# Shaping a minibinder for an AMP-binding enzyme C-terminal domain

How do you hold on to a surface that mixes exposed aromatic rings with hydroxyl groups and charges of both signs? The rings invite packing, while every polar group that a binder covers loses water and needs a new partner. That was the problem posed by our target, an AMP-binding enzyme C-terminal domain-containing protein from Dehalobacter.

Here is the target: MSGYAALPDSEILNGRELDGLIVNDKFVSYYQVESALYNYPKVFEAGVIVNSQDGESVILKVYLALEDSFSAKEEREQYCLKVEQYIRNSFSFKMPIRVLIREKLPMTRSGKILRSVLRDY

And here is the starting design, a 90-residue helical minibinder: VSEEELAAAKRKFRRNLRLYVRYLVLRERIRLLANGEEPPAPFEKEGEFDESDMIILQMFAGADLAAYEAKLAYLRAMAERYEAEVARQQ

This is the structural model for those sequences.
Amino acid sequence: MSGYAALPDSEILNGRELDGLIVNDKFVSYYQVESALYNYPKVFEAGVIVNSQDGESVILKVYLALEDSFSAKEEREQYCLKVEQYIRNSFSFKMPIRVLIREKLPMTRSGKILRSVLRDY
Amino acid sequence: VSEEELAAAKRKFRRNLRLYVRYLVLRERIRLLANGEEPPAPFEKEGEFDESDMIILQMFAGADLAAYEAKLAYLRAMAERYEAEVARQQ
């Protein structure tokens, strides 16, 4: 235990909903998924969130900003399918995964994903 | 050295650099709060503390920062070396 025990894990983090989901009785944070995505080819930024619709299955949304753009729509679509497979296999996800490419993601200056903004993105 | 190996080396450097920047910013925010000070305006745009911040703190708990900076220098040098090699290849 370092000096971090005196930190905002008290009031600022107390009661905060965790950003993640349960897979096979184990918590998987969105940060863990994003970390795996940073190791995937061409990924510059990754932001992960879950969206639910009324009465439907949970959908995992994966937003990516890439190092380079694709010139062909089909090449872009094939890349997204490969990313979906990579994440599904890495975390044993069974829900639908939707991979969406964007020019940039909502982030702080230090590179932290702004989840509240990402939900409406 | 392939183009993909070069790209991978660059990604590894960038990711490790971002983690370090995330940690340094987080450490300074926490230091100010522990001293009863409100963080300056640039820090207010960092949003509320969340679980990703706790993961970053755990990654660097007890870390030798000089050793981590040496790791960054190594990763940067590897990316630069690969880039030079790719440029020489026919």
């Amino acid at each position: 235990m370092s000096g971090y025990a005196a930190l905002p894990d008290s009031e600022i983090l107390n009661g905060r909903e965790l950003d993640g989901l349960i897979v096979n009785d184990k918590f998987v944070s969105y940060y863990q998924v994003e970390s795996a995505l940073y190791n995937y080819p061409k990924v510059f930024e990754a932001g992960v969130i879950v969206n639910s619709q009324d009465g439907e299955s949970v959908i995992l949304k994966v937003y990516l900003a890439l190092e380079d753009s694709f010139s062909a729509k089909e090449e872009r679509e094939q890349y997204c399918l490969k990313v979906e497979q990579y994440i599904r296999n890495s975390f044993s996800f069974k829900m639908p995964i939707r991979v969406l490419i964007r020019e940039k993601l909502p982030m702080t200056r230090s590179g932290k994903i702004l989840r509240s903004v990402l939900r409406d993105y | 050295v392939s183009e993909e190996e070069l790209a991978a080396a660059k990604r590894k450097f960038r990711r490790n650099l971002r983690l370090y920047v995330r940690y340094l910013v987080l450490r300074e925010r926490i230091r100010l709060l522990a001293n009863g000070e409100e963080p300056p305006a640039p820090f207010e745009k960092e949003g509320e503390f969340d679980e990703s911040d706790m993961i970053i703190l755990q990654m660097f708990a007890g870390a030798d920062l000089a050793a981590y900076e040496a790791k960054l220098a190594y990763l940067r040098a590897m990316a630069e070396r690969y880039e030079a090699e790719v440029a020489r290849q026919q």

All the structures and outcomes that follow were predicted by computation, and none was measured in an experiment.

Let's get our bearings. The binder's first helix laid a row of arginines across target Tyr38, Phe44, Glu45 and Glu67. Its second helix and the following loop met the target loop from Thr108 to Lys112, and its third helix rested against target Tyr31. Each mutant was made from the running best and compared with it, and its swaps were kept only if it ranked higher.

## K45E

We begin in the second helix, where binder Lys45, which only grazed target Thr108, was swapped for glutamate. The mutant ranked lower than the starting design. It could not be placed on the target with confidence, and the lysine's faint contact did little to explain the loss.

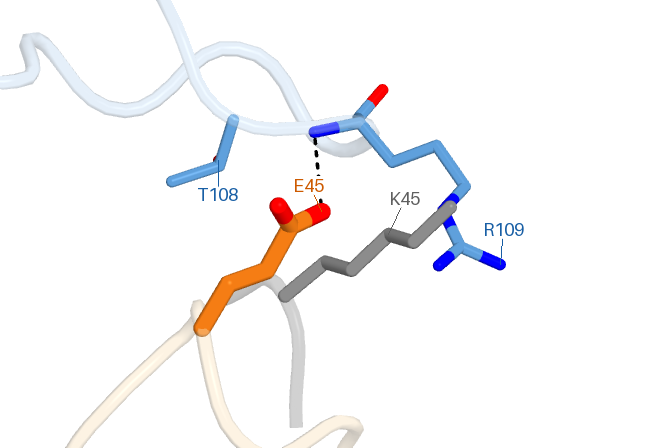
The K45E swap beside target Thr108 and Arg109, with the old side chain in gray, the new one in orange and target residues in blue. Throughout, dashed lines are the polar contacts of just the one model drawn; only those that persist from model to model count as bonds in the text.

## E46F

Next door, binder Glu46 hydrogen-bonded to target Thr108 and Ser110, including the serine's backbone. Here it became phenylalanine. Predicted binding was far weaker, and no reliable pose emerged. A phenyl ring cannot accept hydrogen bonds as a carboxylate does, so the swap probably left the target loop without its polar partner.

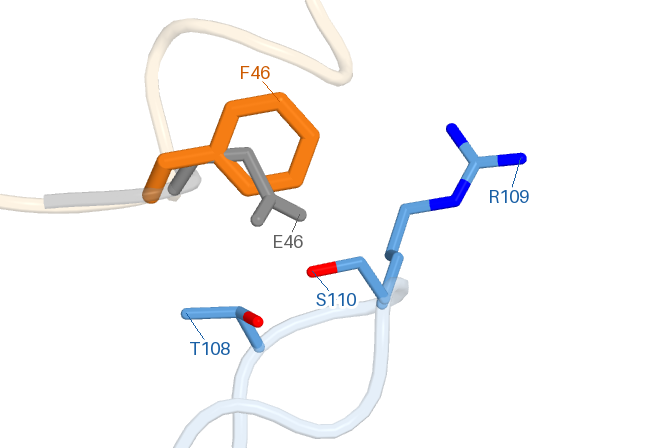
E46F, laid onto the earlier design's pose, with target Thr108, Arg109 and Ser110.

## P42E

Binder Pro42, also in the second helix, brushed target Arg109 and was replaced by glutamate. This brought a predicted gain, and the mutant became the running best. Glu42 still made only glancing contact with that arginine, so no new bond accounted for the result. Removing proline may have suited the helix, or an acid may have benefited from the positive charge nearby.

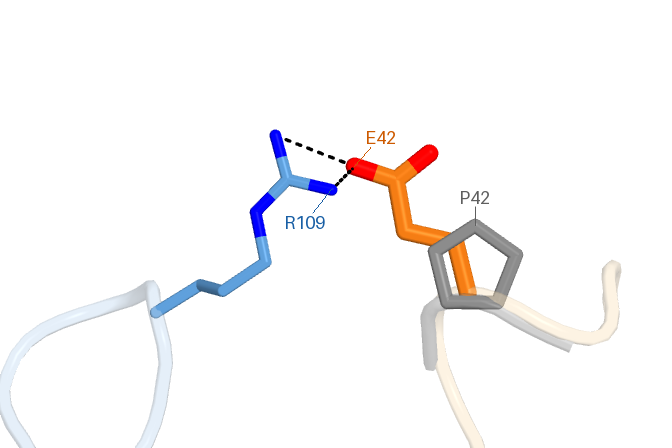
P42E next to target Arg109.

## M54E

In the third helix, binder Met54 lay against target Leu13. With glutamate in its place, the design was inferior by the score. Glu54 merely skimmed target Ile12, and binder Asp53 stopped packing against target Lys112, although binder Arg15 gained a hydrogen bond to the backbone of target Tyr38. A charged group was probably a poor match for the greasy side chains around this position.

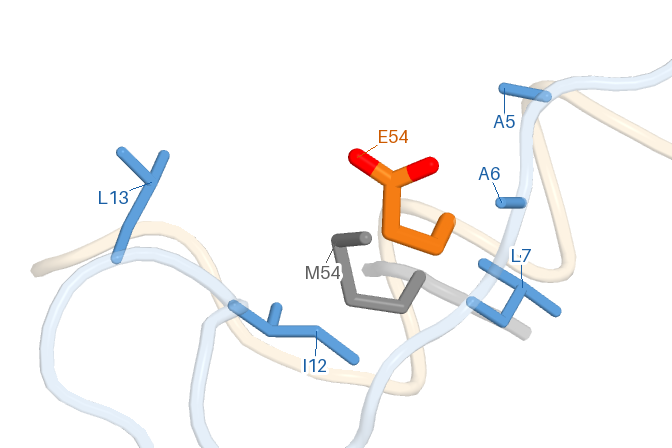
M54E with target Ala5, Ala6, Leu7, Ile12 and Leu13.

## R18H

Now to the first helix, where binder Arg18 formed a salt bridge with target Glu45 and touched target Gly111. The swap was to histidine, and the mutant was predicted to bind more weakly.

His18 held no steady contact. Binder Arg14 also lost its backbone hydrogen bond to target Phe44 and its salt bridge to target Glu45, and binder Met59 came off target Tyr31. The shorter side chain likely could not span the gap, with consequences beyond its own position.

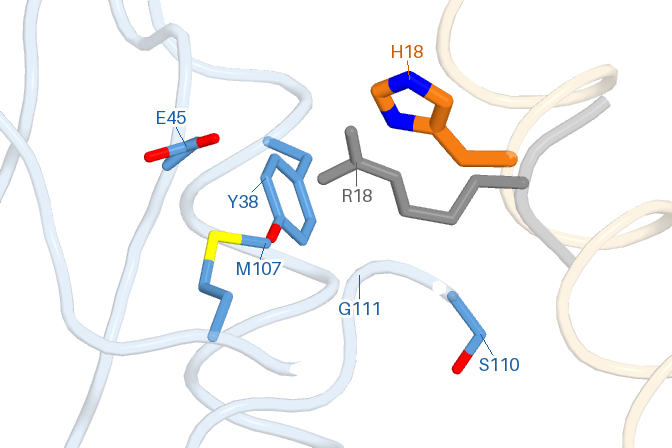
R18H with target residues including Tyr38, Glu45 and Gly111.

## E51M

Binder Glu51, in the third helix, leaned on target Phe27 and was exchanged for methionine. The ranking hardly moved, so the running best stayed. Met51 leaned on the same ring, which suggested that this contact did not depend on a negative charge.

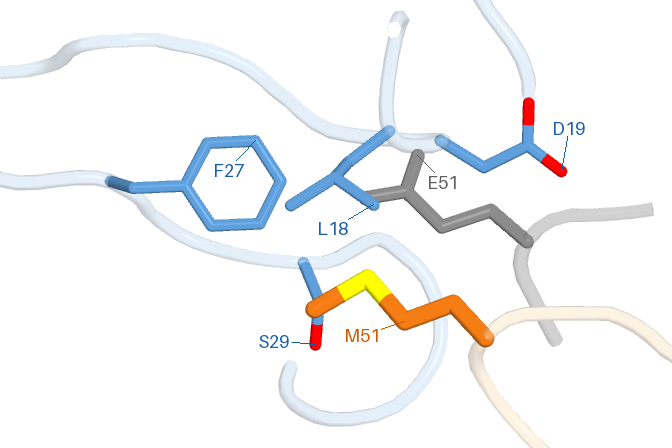
E51M among target Leu18, Asp19, Phe27 and Ser29.

## E4H and E46M

This mutant carried two swaps. Binder Glu4, in the first helix and just within reach of target Pro41, became histidine. Binder Glu46, hydrogen-bonded to target Thr108 and Ser110 and through its backbone to target Lys112, became methionine.

The predicted loss was large, and the complex had no dependable pose. Methionine, like phenylalanine before it, lacks the carboxylate, making position 46 the likelier cause, though the two swaps were not separated.

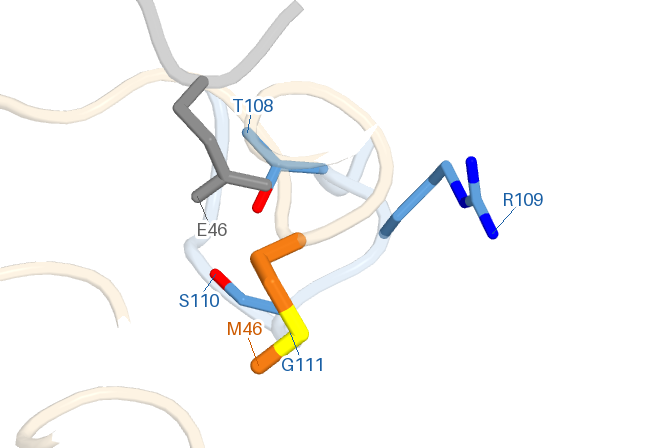
E46M, overlaid on the earlier design's pose, with the target loop from Thr108 to Gly111.

## M59I

Binder Met59 rested on target Tyr31 from the third helix, and it was swapped for isoleucine. Predicted binding was essentially unchanged, and methionine was retained. The shorter, branched Ile59 scarcely reached the ring, while binder Glu51 picked up contact with target Ser29. Either those changes balanced or the methionine's contact mattered little.

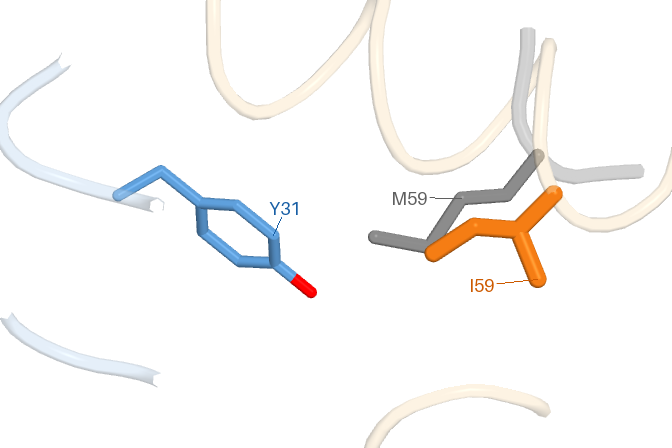
M59I beside target Tyr31.

## E42D

What about shortening binder Glu42, with its light touch on target Arg109, to aspartate? The mutant ranked about level with the running best and was not kept. Asp42 did form a salt bridge with the arginine. An exposed ion pair competes with water, which may be why it added nothing evident.

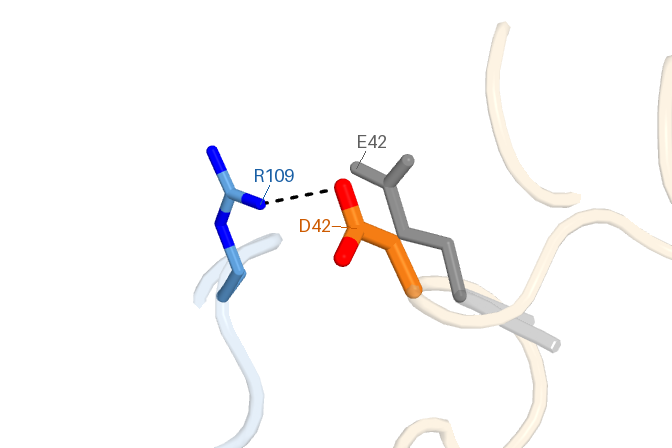
E42D and target Arg109.

## A7Q

Binder Ala7, in the first helix, sat at the fringe of target Glu67 and was lengthened to glutamine. There was neither a clear predicted gain nor a loss, so alanine stayed. Gln7 remained on the same fringe, apparently finding no partner for its amide.

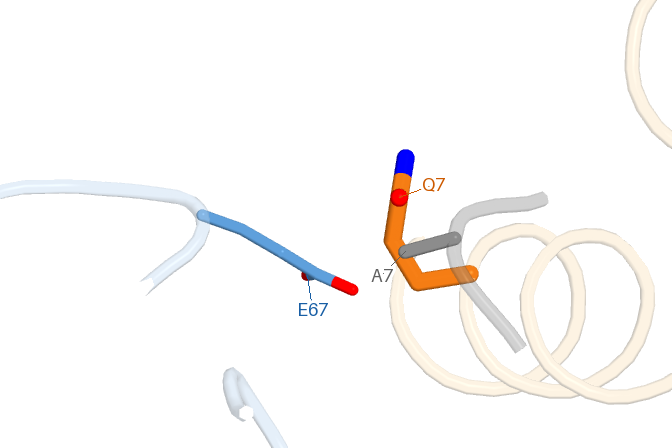
A7Q near target Glu67.

## D53Q and I55V

Two third-helix residues changed together. Binder Asp53, which lay against target Lys112 in a salt bridge, became glutamine, and binder Ile55, in contact with target Tyr31, became valine. The mutant ranked far lower, and its placement was uncertain. One swap removed a charge and the other trimmed a hydrophobic side chain, so either or both could have been responsible.

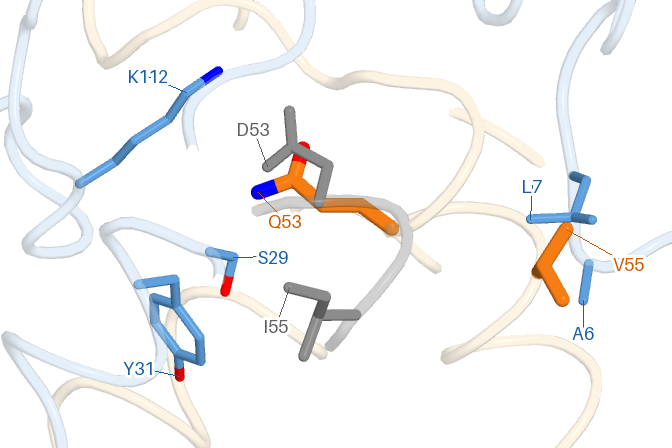
D53Q and I55V, laid onto the earlier design's pose, with target residues including Tyr31 and Lys112.

## R22Y and E48W

Binder Arg22, in the first helix, stretched over target Ser110 and Lys112, while binder Glu48, in a loop, hydrogen-bonded to that lysine through its backbone. They became tyrosine and tryptophan, respectively. This pair was predicted to bind much more weakly, with no trustworthy pose to inspect. Bulky rings may have crowded the target loop, but we cannot assign the loss to either one.

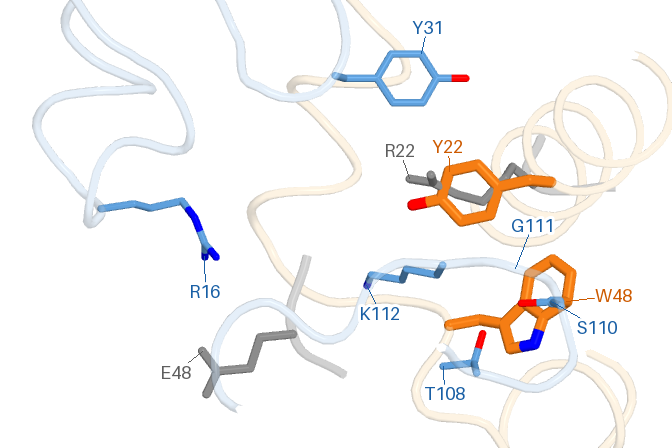
R22Y and E48W with target residues including Ser110, Gly111 and Lys112.

## E42Q and I56E

Here binder Glu42, which grazed target Arg109, became glutamine, and binder Ile56, which grazed target Tyr31 from the third helix, became glutamate. The result was far inferior by the score, and no binding mode could be assigned with confidence.

Such light contacts did not explain so large a drop. A charge at position 56 might have disturbed hydrophobic packing, or the missing acid at position 42 might have mattered.

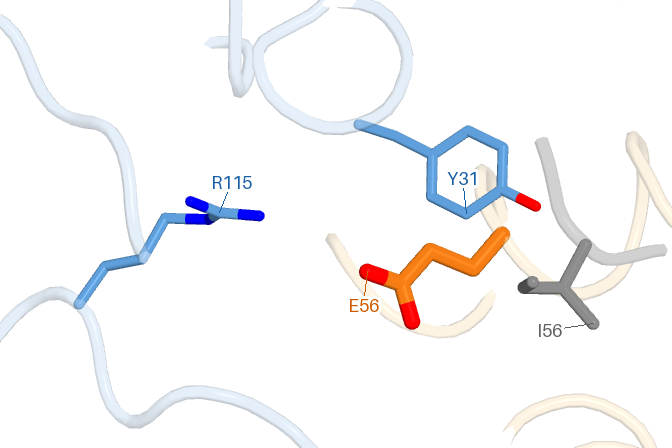
I56E with target Tyr31 and Arg115.

## R14A

Binder Arg14, in the first helix, lay against target Phe44, hydrogen-bonded to its backbone and paired with target Glu45. It was cut back to alanine. A large predicted loss followed, and the binder no longer had a well-defined position. A methyl group offers neither arginine's reach nor its charge and hydrogen-bond donors, so Arg14 was probably an anchor for this helix.

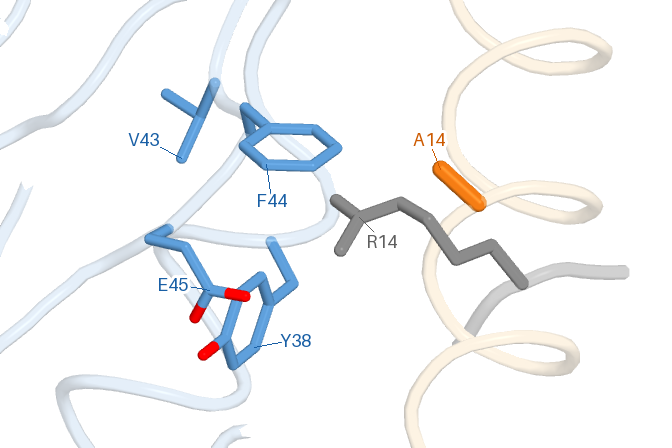
R14A with target Tyr38, Val43, Phe44 and Glu45.

## K45E and E51V

Binder Lys45, still only skimming target Thr108, was again swapped for glutamate. Alongside it, binder Glu51, which rested on target Phe27, became valine. The mutant was predicted to bind more tightly, and both swaps joined P42E in the running best.

Binder Glu45 now packed against target Thr108, hydrogen-bonded to the backbone of target Arg109 and formed a salt bridge with its side chain. Val51 lightly touched target Leu18, Phe27 and Ser29, and binder Glu46 gave up its bond to the backbone of target Ser110.

It is tempting to credit the new salt bridge, but remember that K45E alone had ranked lower in the starting design. This time both Glu42 and Val51 were present. The valine may have supplied the gain, or the glutamate may have needed this altered background.

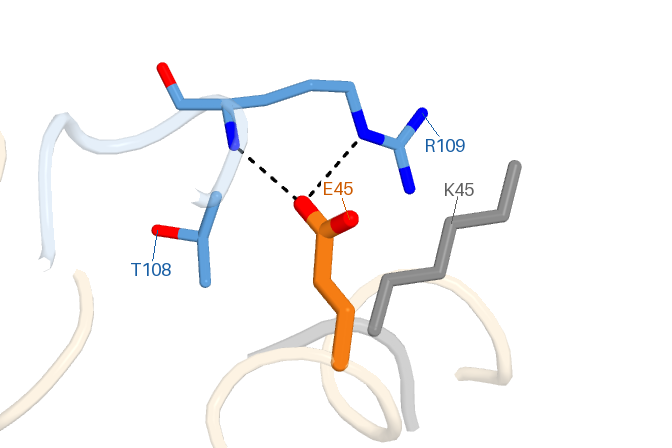
K45E with target Thr108 and Arg109.

## R15N

Back in the first helix, binder Arg15 lay against target Tyr38 and was replaced by asparagine. Predicted binding was stronger, making this the new running best.

Asn15 kept the packing and added a hydrogen bond to the tyrosine's backbone. Its neighbours rearranged too. Binder Arg14 moved its hydrogen bond from the backbone of target Phe44 to that of Val43 and gained a salt bridge with target Glu67. Binder Arg18 left target Glu45 and Gly111 and bonded to the Phe44 backbone. The compact amide plausibly let this whole face of the helix settle more comfortably.

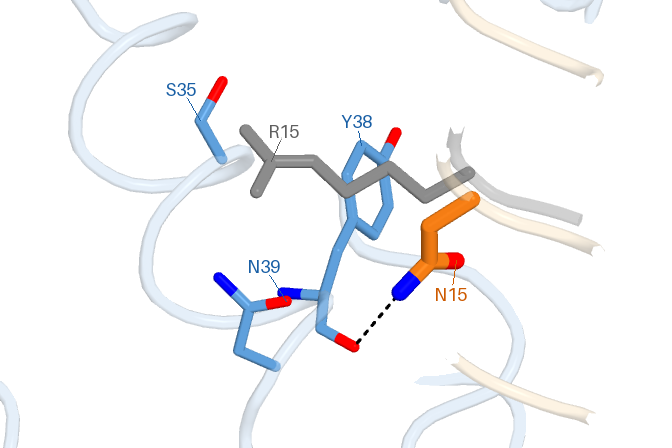
R15N with target Ser35, Tyr38 and Asn39.

## D53Y

Binder Asp53, still paired with target Lys112, was now changed on its own, to tyrosine. The mutant ranked far below the running best and yielded no convincing pose. Losing the charge pair would fit both this result and the earlier mutant containing D53Q, although tyrosine's bulk could also have contributed.

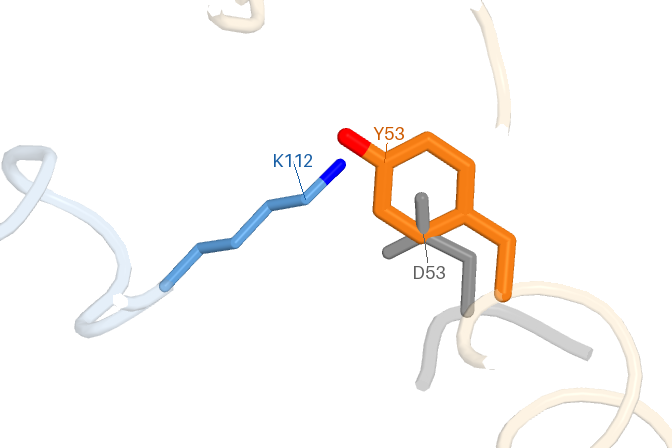
D53Y, overlaid on the earlier design's pose, beside target Lys112.

## E46D

Binder Glu46, hydrogen-bonded to target Thr108 and Ser110 and by its backbone to target Lys112, was shortened to aspartate. The two designs were comparable by the score, and glutamate stayed. Asp46 preserved those bonds and also nestled against the lysine. Set beside the phenylalanine and methionine mutants, this suggested that the carboxylate mattered more than the length of its tether.

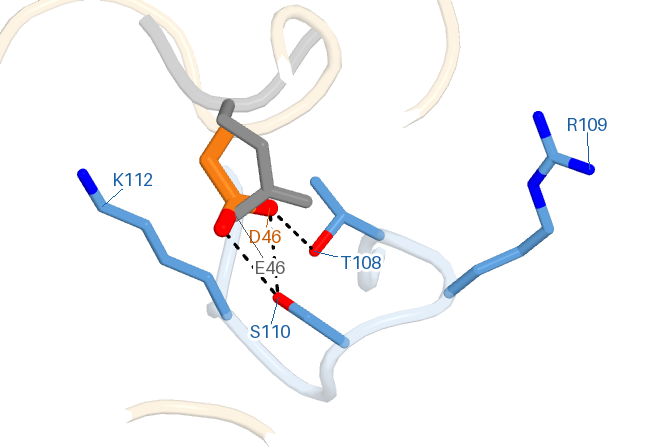
E46D with target Thr108, Arg109, Ser110 and Lys112.

## R18W and E45A

Binder Arg18, which by now touched target Phe44 and bonded to its backbone, became tryptophan. Binder Glu45, engaged with target Thr108 and Arg109, became alanine. Together they produced a predicted loss.

Trp18 lay against target Ser110 instead, and Ala45 only brushed target Thr108 and Leu114. Binder Glu46 regained its bond to the backbone of target Ser110, while binder Arg22 lost contact with target Gly111. Both swaps removed polar interactions, which likely explained the loss, though their shares remained unknown.

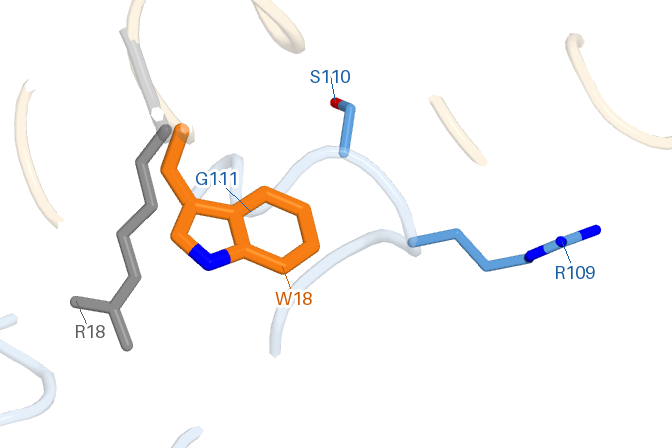
R18W, with the old binder laid onto the new pose, near target Arg109, Ser110 and Gly111.

## P42E, K45E, E51V and R15N together

The best design overall carried these four swaps. It ranked far higher than the start, and its interface was predicted with confidence.

Here is its sequence: VSEEELAAAKRKFRNNLRLYVRYLVLRERIRLLANGEEPPAEFEEEGEFDVSDMIILQMFAGADLAAYEAKLAYLRAMAERYEAEVARQQ

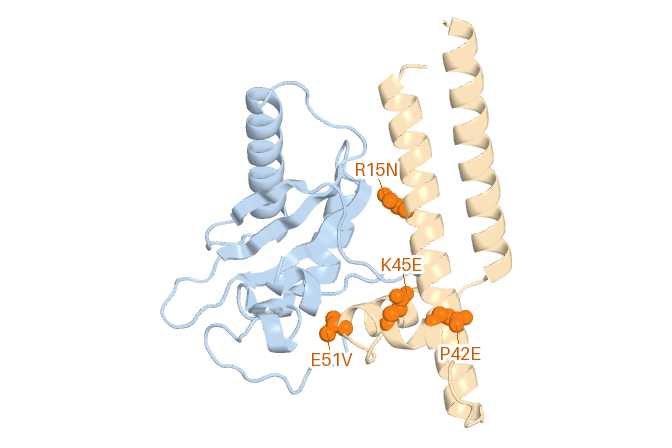
The whole complex, with the target in pale blue, the binder in pale orange and the side chains changed by R15N, P42E, K45E and E51V as orange spheres.

So what did this target want from a binder? Around its loop from Thr108 to Lys112, the predictions favored well-placed acids: glutamate or aspartate at binder position 46 for the hydroxyls of target Thr108 and Ser110, and aspartate at binder position 53 for target Lys112. Near target Arg109, either acid served at binder position 42, while glutamate at binder position 45 was favored only in the company of Glu42 and Val51.

Along the binder's first helix, the predictions favored long hydrogen-bond donors, Arg14 and Arg18, reaching the backbone of target Val43 and Phe44, with the smaller Asn15 against target Tyr38. In the third helix, the best design kept binder Ile55 and Ile56 against target Tyr31, although neither was tested alone. Binder positions 7, 51 and 59 tolerated the swaps tried.

The changes to avoid, by these predictions, were removing the acids at binder positions 46 and 53, shortening the arginines at 14 and 18, and putting an acid at 54 or possibly 56. Placing large rings at 22 and 48 together was also disfavored. Above all, the predictions favored a binder that gave the target's polar groups, backbone included, a partner within reach.